# Mutating a nanobody against a Bacillales GGDEF domain protein

The starting design is a nanobody that sits across an acidic, tyrosine-rich surface of a Bacillales protein annotated as FOG: GGDEF domain. The target sequence may represent just one domain.

Target: MTNTVDELLESLVAATINNEVKWSKGTEALEDVLEEVYGNTEKLYFFFDEEEGSNIVLATYQYYEGEVEADEFLKEGMSLFVIDADDFEILNEVTDEDADDAKLFPALMEAIEEAK

Starting nanobody: QVQLVESGGGSVQAGGSLRLSCAASGVTGRILRMGWFRQAPGKQREFVAAIFVKVGRTYYADSVKGRFTITRDNAKNTMYLQMDSLKPEDTAVYYCNAIVRDEEGEPYSYWGQGTQVTVSS

Co-folded model of the target and the binder:
């Protein structure tokens, strides 16, 4: 495990399973911000990181790889965002393509939804 | 009216490099994504590379990963495609594409006129 993204995701999965982090469903404000990134969000969960003053957000979304009118180019993705809690600036994004272990993002989502 | 103008195409020997540019003008909405597509004679248009404007996330077709790099200059509404280690199979007309959300939030695709890239053995 030398990939920093994988280490972050593993830590978040463990923290979620152990109830050290509690995720909430996304707010309208977070949905509005993320709709400007990829267009269509489907699931949105977050928790507030008091130390950094930011929301840590897990989102699923759809985006066009090709033309808007060609539905065959619609792709699905998952990302972890760091979003400033005061001005909603997107400070960082980690995508499902950044993780070497393709199971980590789905594992985080599953951990969040099972804790509910 | 949104207009996309490509430049930088031309001929190069295999192994060489080219840099394409695409300038966007007349945009009244928000550019969601800019990208490059290509079409070789007798083939369907295929995706090459794209960049999401808000966060700068890029993605590439498998056939060009590691050889092509897409970047964007936000101040100039200009996108670039650096093409290194070119192969004859990269020969095609390259089209700039943008997905723009209008003021009501509806997404639309816009296309440039195309620029020819020819890679000789």
């Amino acid at each position: 495990m030398t990939n920093t993204v994988d280490e972050l995701l593993e830590s978040l999965v463990a923290a979620t399973i152990n109830n050290e982090v509690k995720w909430s469903k996304g707010t309208e404000a977070l949905e509005d911000v993320l709709e400007e990134v990829y267009g269509n969000t489907e699931k949105l969960y977050f928790f507030f990181d008091e130390e950094e003053g930011s929301n840590i957000v897990l989102a699923t979304y759809q985006y066009y790889e090709g033309e808007v009118e060609a539905d065959e180019f619609l792709k699905e993705g998952m990302s972890l965002f760091v979003i400033d809690a005061d001005d909603f600036e997107i400070l960082n994004e980690v995508t499902d393509e950044d993780a070497d272990d393709a199971k980590l993002f789905p594992a985080l989502m599953e951990a969040i939804e099972e804790a509910k | 009216q949104v207009q996309l103008v490509e430049s930088g195409g031309g001929s190069v020997q295999a192994g060489g490099s080219l840099r394409l540019s695409c300038a966007a003008s007349g945009v009244t909405g928000r550019i969601l994504r800019m990208g490059w597509f290509r079409q070789a004679p007798g083939k369907q248009r295929e995706f090459v590379a794209a960049i999401f404007v808000k966060v700068g996330r890029t993605y590439y077709a498998d056939s060009v990963k590691g050889r092509f790099t897409i970047t964007r200059d936000n101040a100039k509404n200009t996108m670039y495609l650096q093409m290194d280690s070119l192969k004859p199979e990269d020969t095609a007309v390259y089209y700039c594409n943008a997905i723009v959300r209008d003021e009501e939030g509806e997404p639309y695709s816009y296309w440039g006129q195309g620029t020819q890239v020819t890679v000789s053995s």

Numbering is sequential along each chain and follows no antibody scheme. All structures and outcomes come from comparing computed models, and none is measured.

In CDR1, R30 forms a salt bridge with target E36, while R33 hydrogen bonds to the backbone of the target loop at Y64, E65 and G66. CDR2 covers target V37, Y38, Y63 and I90, and its R57 pairs with target E97. CDR3 and the framework meet the loop around target E67 and V68.

## Step 1: K54L + S109W

Binder K54 rests on target V37, and S109 hydrogen bonds to the backbone of target V68. Think of this pair as a large downgrade to predicted binding. No reliable pose emerges, so contacts cannot explain the loss. The starting sequence remains the working design.

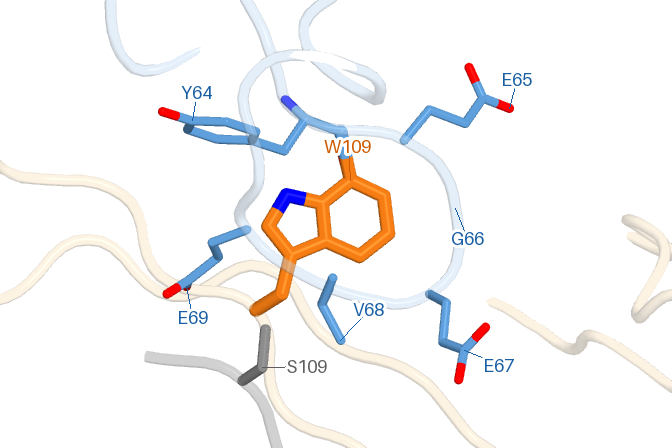
S109W beside target residues Y64 to E69, with the old side chain gray, the new one orange and target residues blue. Only one of the repeated predictions is pictured each time, with dashes for its possible hydrogen bonds; the text goes by what most predictions agree on, which may be fewer bonds.

## Step 2: L32Y + R33Y + P107L

Binder L32 grazes target E36 to G39, R33 holds the loop backbone, and P107 lies against target V68. These mutations likely make a far looser binder than the working design. The pose is uncertain, though losing arginine's hydrogen bonds is a plausible cause.

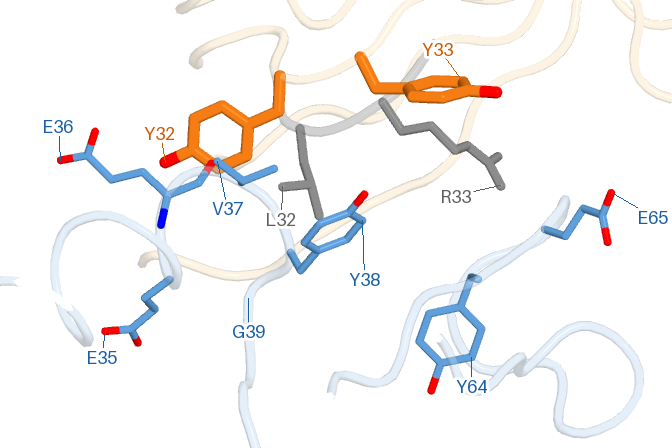
L32Y + R33Y near target E35 to G39, Y64 and E65.

## Step 3: F52Y + R101K + P107F

Binder F52 packs against target Y38 and Y63, R101 skims target E35 and G39, and P107 meets target V68. Predicted binding goes down. Without a dependable pose, the loss cannot be traced to one mutation.

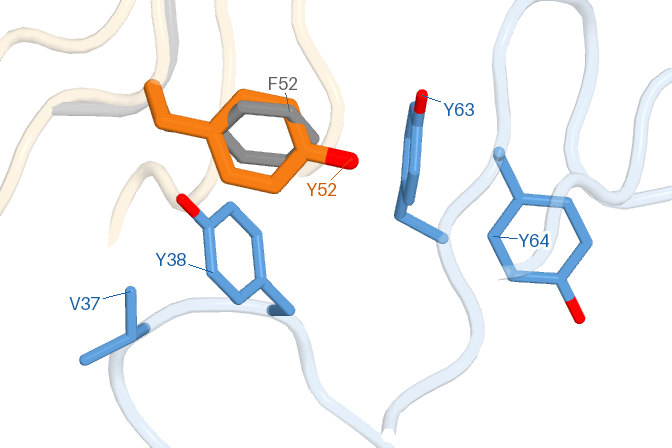
F52Y overlaid on the working design's pose, near target V37, Y38, Y63 and Y64.

## Step 4: R30A + R33P + V55Q

Binder R30 pairs with target E36, R33 bonds to the loop, and V55 touches target V37 and I90. Think of this set as a major predicted downgrade. The model cannot place the variant reliably. Removing two positive charges and making a hydrophobic contact polar could both hurt.

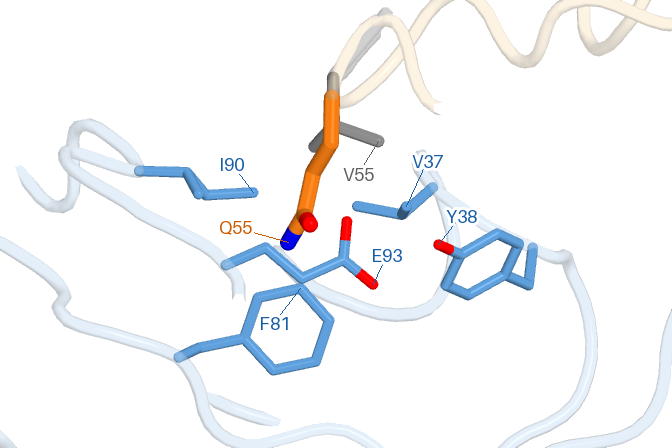
V55Q overlaid on the working design's pose, near target V37, Y38 and I90.

## Step 5: F52W + V55A + S109D

Binder F52 and V55 cover target V37, Y38, Y63 and I90, while S109 bonds to target V68. The result is likely a much looser binder. Its placement is unresolved, but aspartate may be repelled by the acidic loop, and the resized CDR2 side chains may fit poorly.

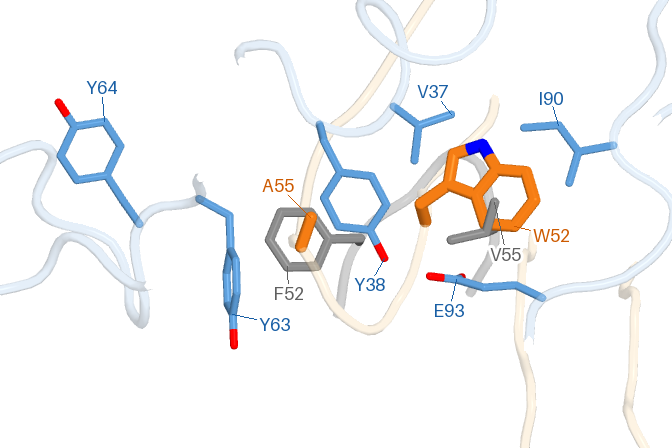
F52W + V55A beside target V37, Y38, Y63 and I90.

## Step 6: R33Y + Y108I

Binder R33 bonds to the loop backbone, whereas Y108 only brushes target V68. Predicted binding falls steeply, again without a trustworthy pose. Suspicion falls on R33Y, shared with step 2, because tyrosine cannot reproduce arginine's spread of hydrogen bond donors.

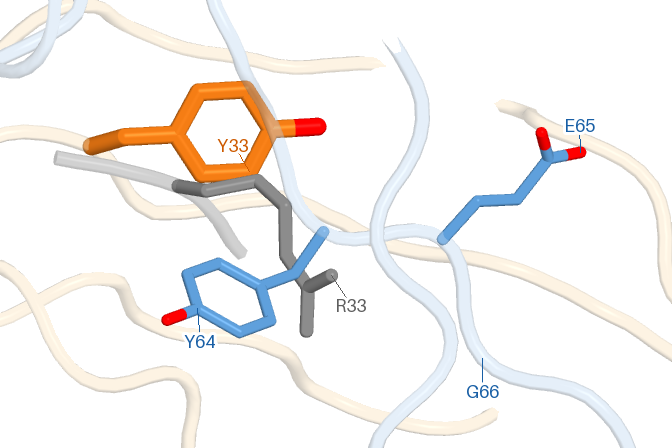
R33Y beside target Y64, E65 and G66.

## Step 7: F52Y + K54L + S109W

Binder F52 lies on target Y38 and Y63, K54 touches target V37, and S109 bonds to target V68. Think of this combination as a large upgrade to predicted binding. All three mutations enter the working design.

Y52 keeps the aromatic packing, extends it to target Y64 and hydrogen bonds to that residue's backbone. L54 meets target E36 and V37, while W109 trades serine's hydrogen bond for packing across target Y64, V68 and E69. In the framework, F47 gains a backbone hydrogen bond to target E67, W111 bonds to target E69, and F37 leaves target G66.

This variant differs from step 1 only by F52Y, so the added hydroxyl is decisive in this background. Yet F52Y also appears in the unfavorable step 3. Its hydrogen bond may secure a pose that needs suitable partners elsewhere.

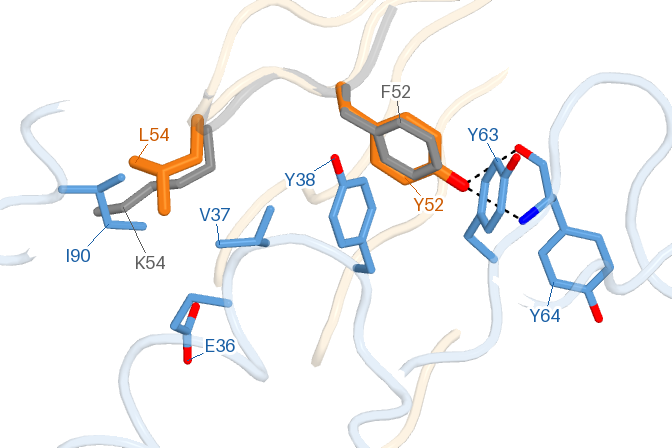
F52Y + K54L beside target E36, V37, Y38, Y63 and Y64.

## Step 8: L54V + Y59F

Binder L54 contacts target E36 and V37, and Y59 lies against target Y63 and E65. This pair likely makes a tighter binder, and both mutations join the working design.

V54 retains target V37, and F59 preserves the ring's contacts. The F47 hydrogen bond and Y52's packing against target Y64 disappear, so the contacts do not readily explain the gain.

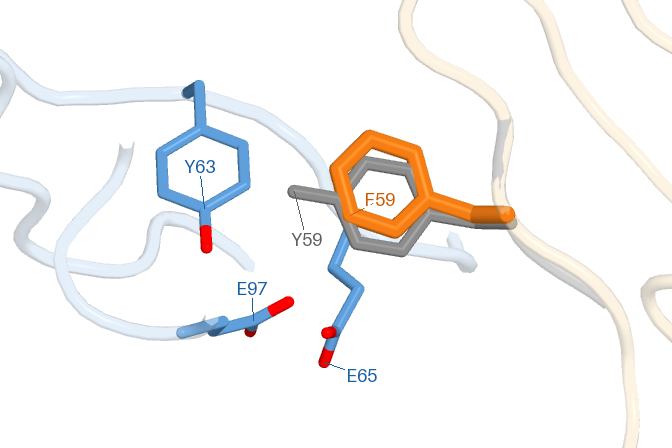
Y59F beside target Y63, E65 and E97.

## Step 9: R30K + L32R + F59S

Binder R30 and L32 now both touch target E36, and F59 covers target Y63 and E65. Predicted binding drops sharply, leaving no dependable pose. Serine probably cannot replace the ring's packing, although the CDR1 mutations may contribute.

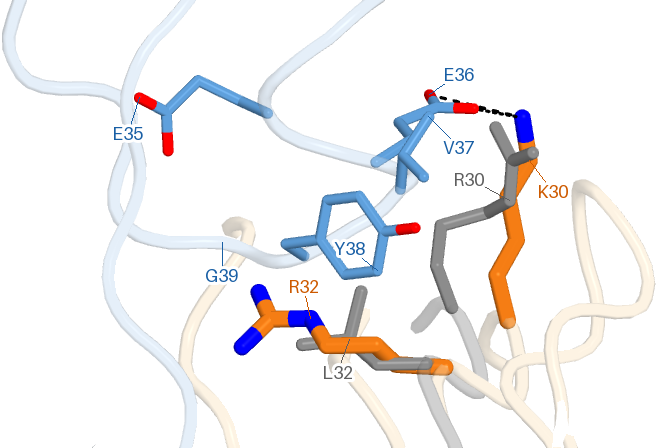
R30K + L32R beside target E35 to G39.

## Step 10: R33K + F59Y + R101K

Binder R33 holds the loop, F59 meets target Y63 and E65, and R101 now forms salt bridges with target E35 and E36. Think of these conservative changes as a large predicted downgrade.

K33 bonds to target E65 and G66 but misses Y64. Y59 packs against target Y63 and G66, and K101 loses the salt bridges. Lysine keeps the charge, so arginine's reach and shape may be what matters.

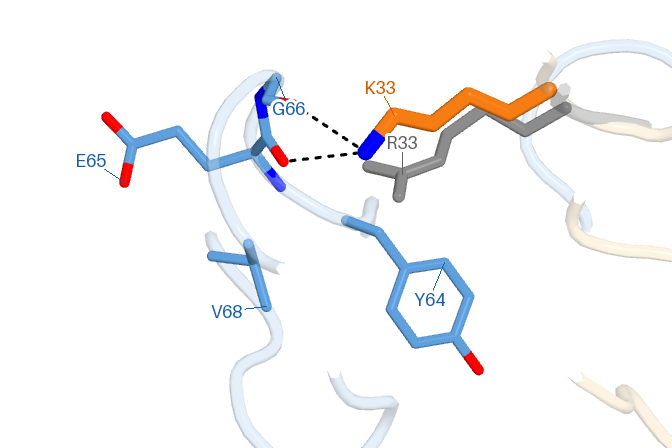
R33K beside target Y64, E65, G66 and V68.

## Step 11: Y52L + R57K + R101K

Binder Y52 sits among the target tyrosines, and R101 pairs with target E35 and E36. R57 hydrogen bonds to target Y38 and Y61, packs against Y63 and T95, and pairs with E97. The variant is likely a far looser binder. Its pose is uncertain, but each mutation plausibly disturbs a polar anchor.

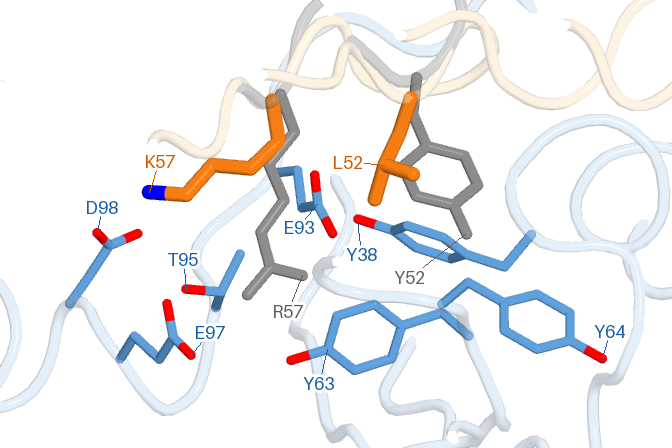
Y52L + R57K overlaid on the working design's pose, near target Y38, Y63, Y64 and E97.

## Step 12: Y52W + R57K + F59M

Binder Y52, R57 and F59 all touch target Y63. Predicted binding goes far down, and no convincing pose results. Remodelling this cluster probably disrupts its fit, and tryptophan lacks the hydroxyl implicated in step 7.

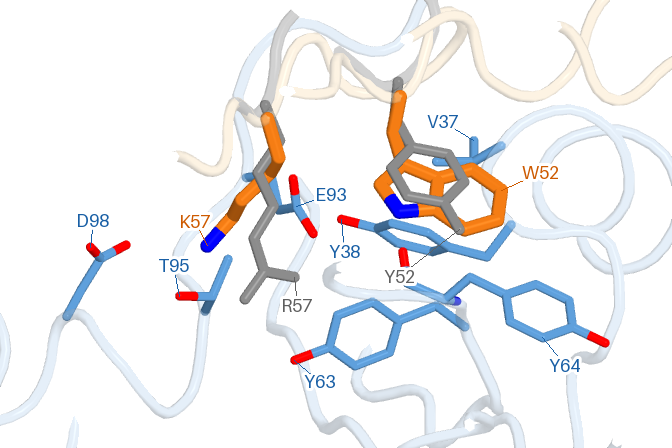
Y52W + R57K overlaid on the working design's pose, near target Y38, Y63, Y64 and T95.

## Step 13: R57K + W109S

Binder R57 links target Y38, Y61 and E97, while W109 covers target Y64, V68 and E69. Think of this pair as a severe downgrade to modelled binding.

K57 merely rests against target Y38, and S109 scarcely reaches the loop. Binder R33 also loses its bonds to target Y64 and E65, suggesting that these anchors support one another.

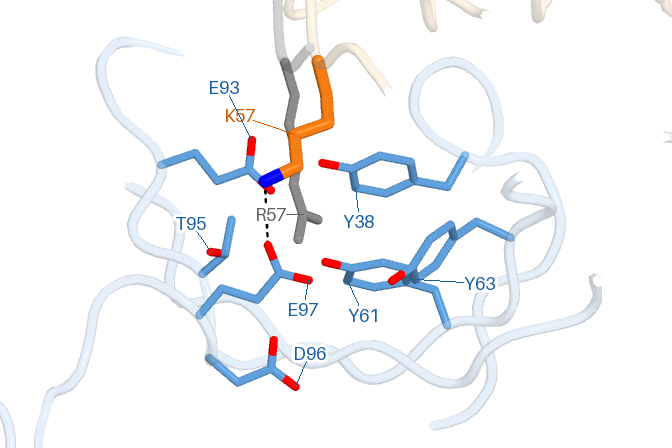
R57K beside target Y38, Y61, Y63, T95 and E97.

## Step 14: R30K + L32M + R57K

Binder R30 and L32 contact target E36, and R57 bridges the target tyrosines and E97. These mutations likely make the binder much looser.

K30 keeps its salt bridge and M32 shifts onto target V37 and Y38, but K57 loses the hydrogen bonds and salt bridge of R57. That makes R57K the likeliest cause, though it is not tested alone.

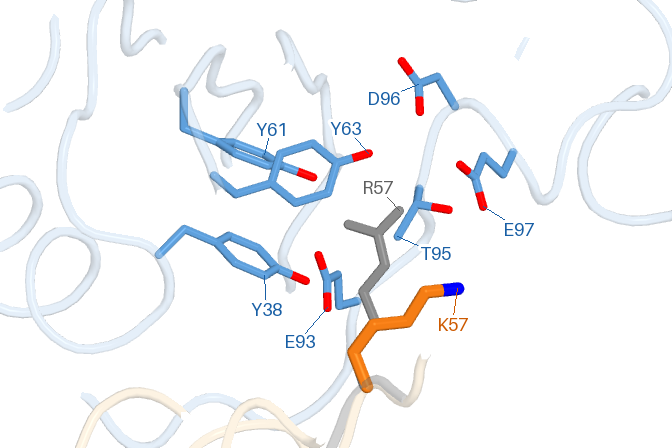
R57K among target Y38, Y61, Y63 and E97.

## Step 15: R33V + R57E

Binder R33 bonds to the loop backbone, and R57 to target Y38, Y61 and E97. Predicted binding plunges, with no reliable placement. Valine's side chain cannot donate hydrogen bonds, and glutamate probably repels target E97.

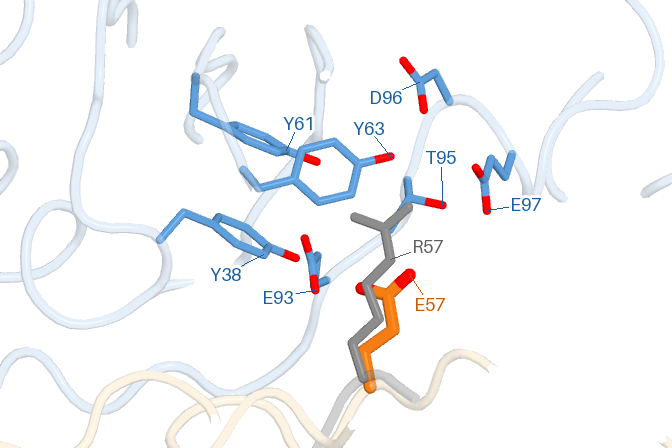
R57E overlaid on the working design's pose, near target Y38, Y61, D96 and E97.

## Step 16: R30K + R33E + R101G

Binder R30 pairs with target E36, R33 holds the loop, and R101 pairs with target E35 and E36. Think of this set as a large predicted downgrade.

K30 again keeps its salt bridge, but E33 only grazes target Y64 and G66, and G101 makes no consistent contact. The loss probably comes from these latter two positions.

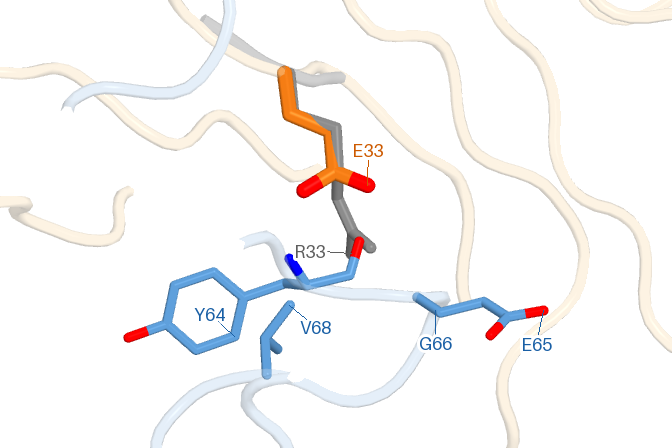
R33E beside target Y64, E65, G66 and V68.

## The design with F52Y + K54V + Y59F + S109W

The best design is the one from step 8, predicted to bind far better than the start and with a confidently modelled interface.

Final nanobody: QVQLVESGGGSVQAGGSLRLSCAASGVTGRILRMGWFRQAPGKQREFVAAIYVVVGRTFYADSVKGRFTITRDNAKNTMYLQMDSLKPEDTAVYYCNAIVRDEEGEPYWYWGQGTQVTVSS

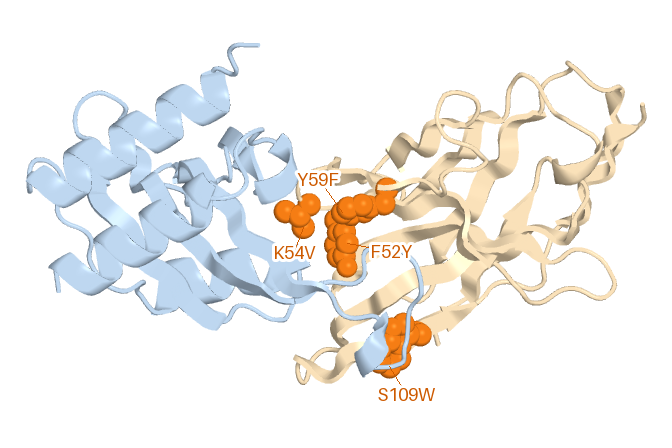
The final complex, with the target pale blue, the binder pale orange and the side chains that differ from the start as orange spheres.

## What this target wants from a binder

The predictions favor arginine at binder position 33 for the target's loop backbone, at 57 for target Y38, Y61 and E97, and at 101 for target E35 and E36. At position 30, lysine can keep arginine's salt bridge, but it appears only in unfavorable combinations.

For packing, they favor tyrosine at binder position 52, with its bond to target Y64, valines at 54 and 55 against target V37, phenylalanine at 59 against target Y63, and tryptophan at 109 across the loop. Binder F37, F47, I99 and W111 complete the loop contact.

They disfavor combinations that replace R33, R57 or R101, even with lysine, that bring acidic side chains to this acidic surface, or that remove the rings at 52, 59 or 109. Because every step changes several residues, these preferences are best applied as a set.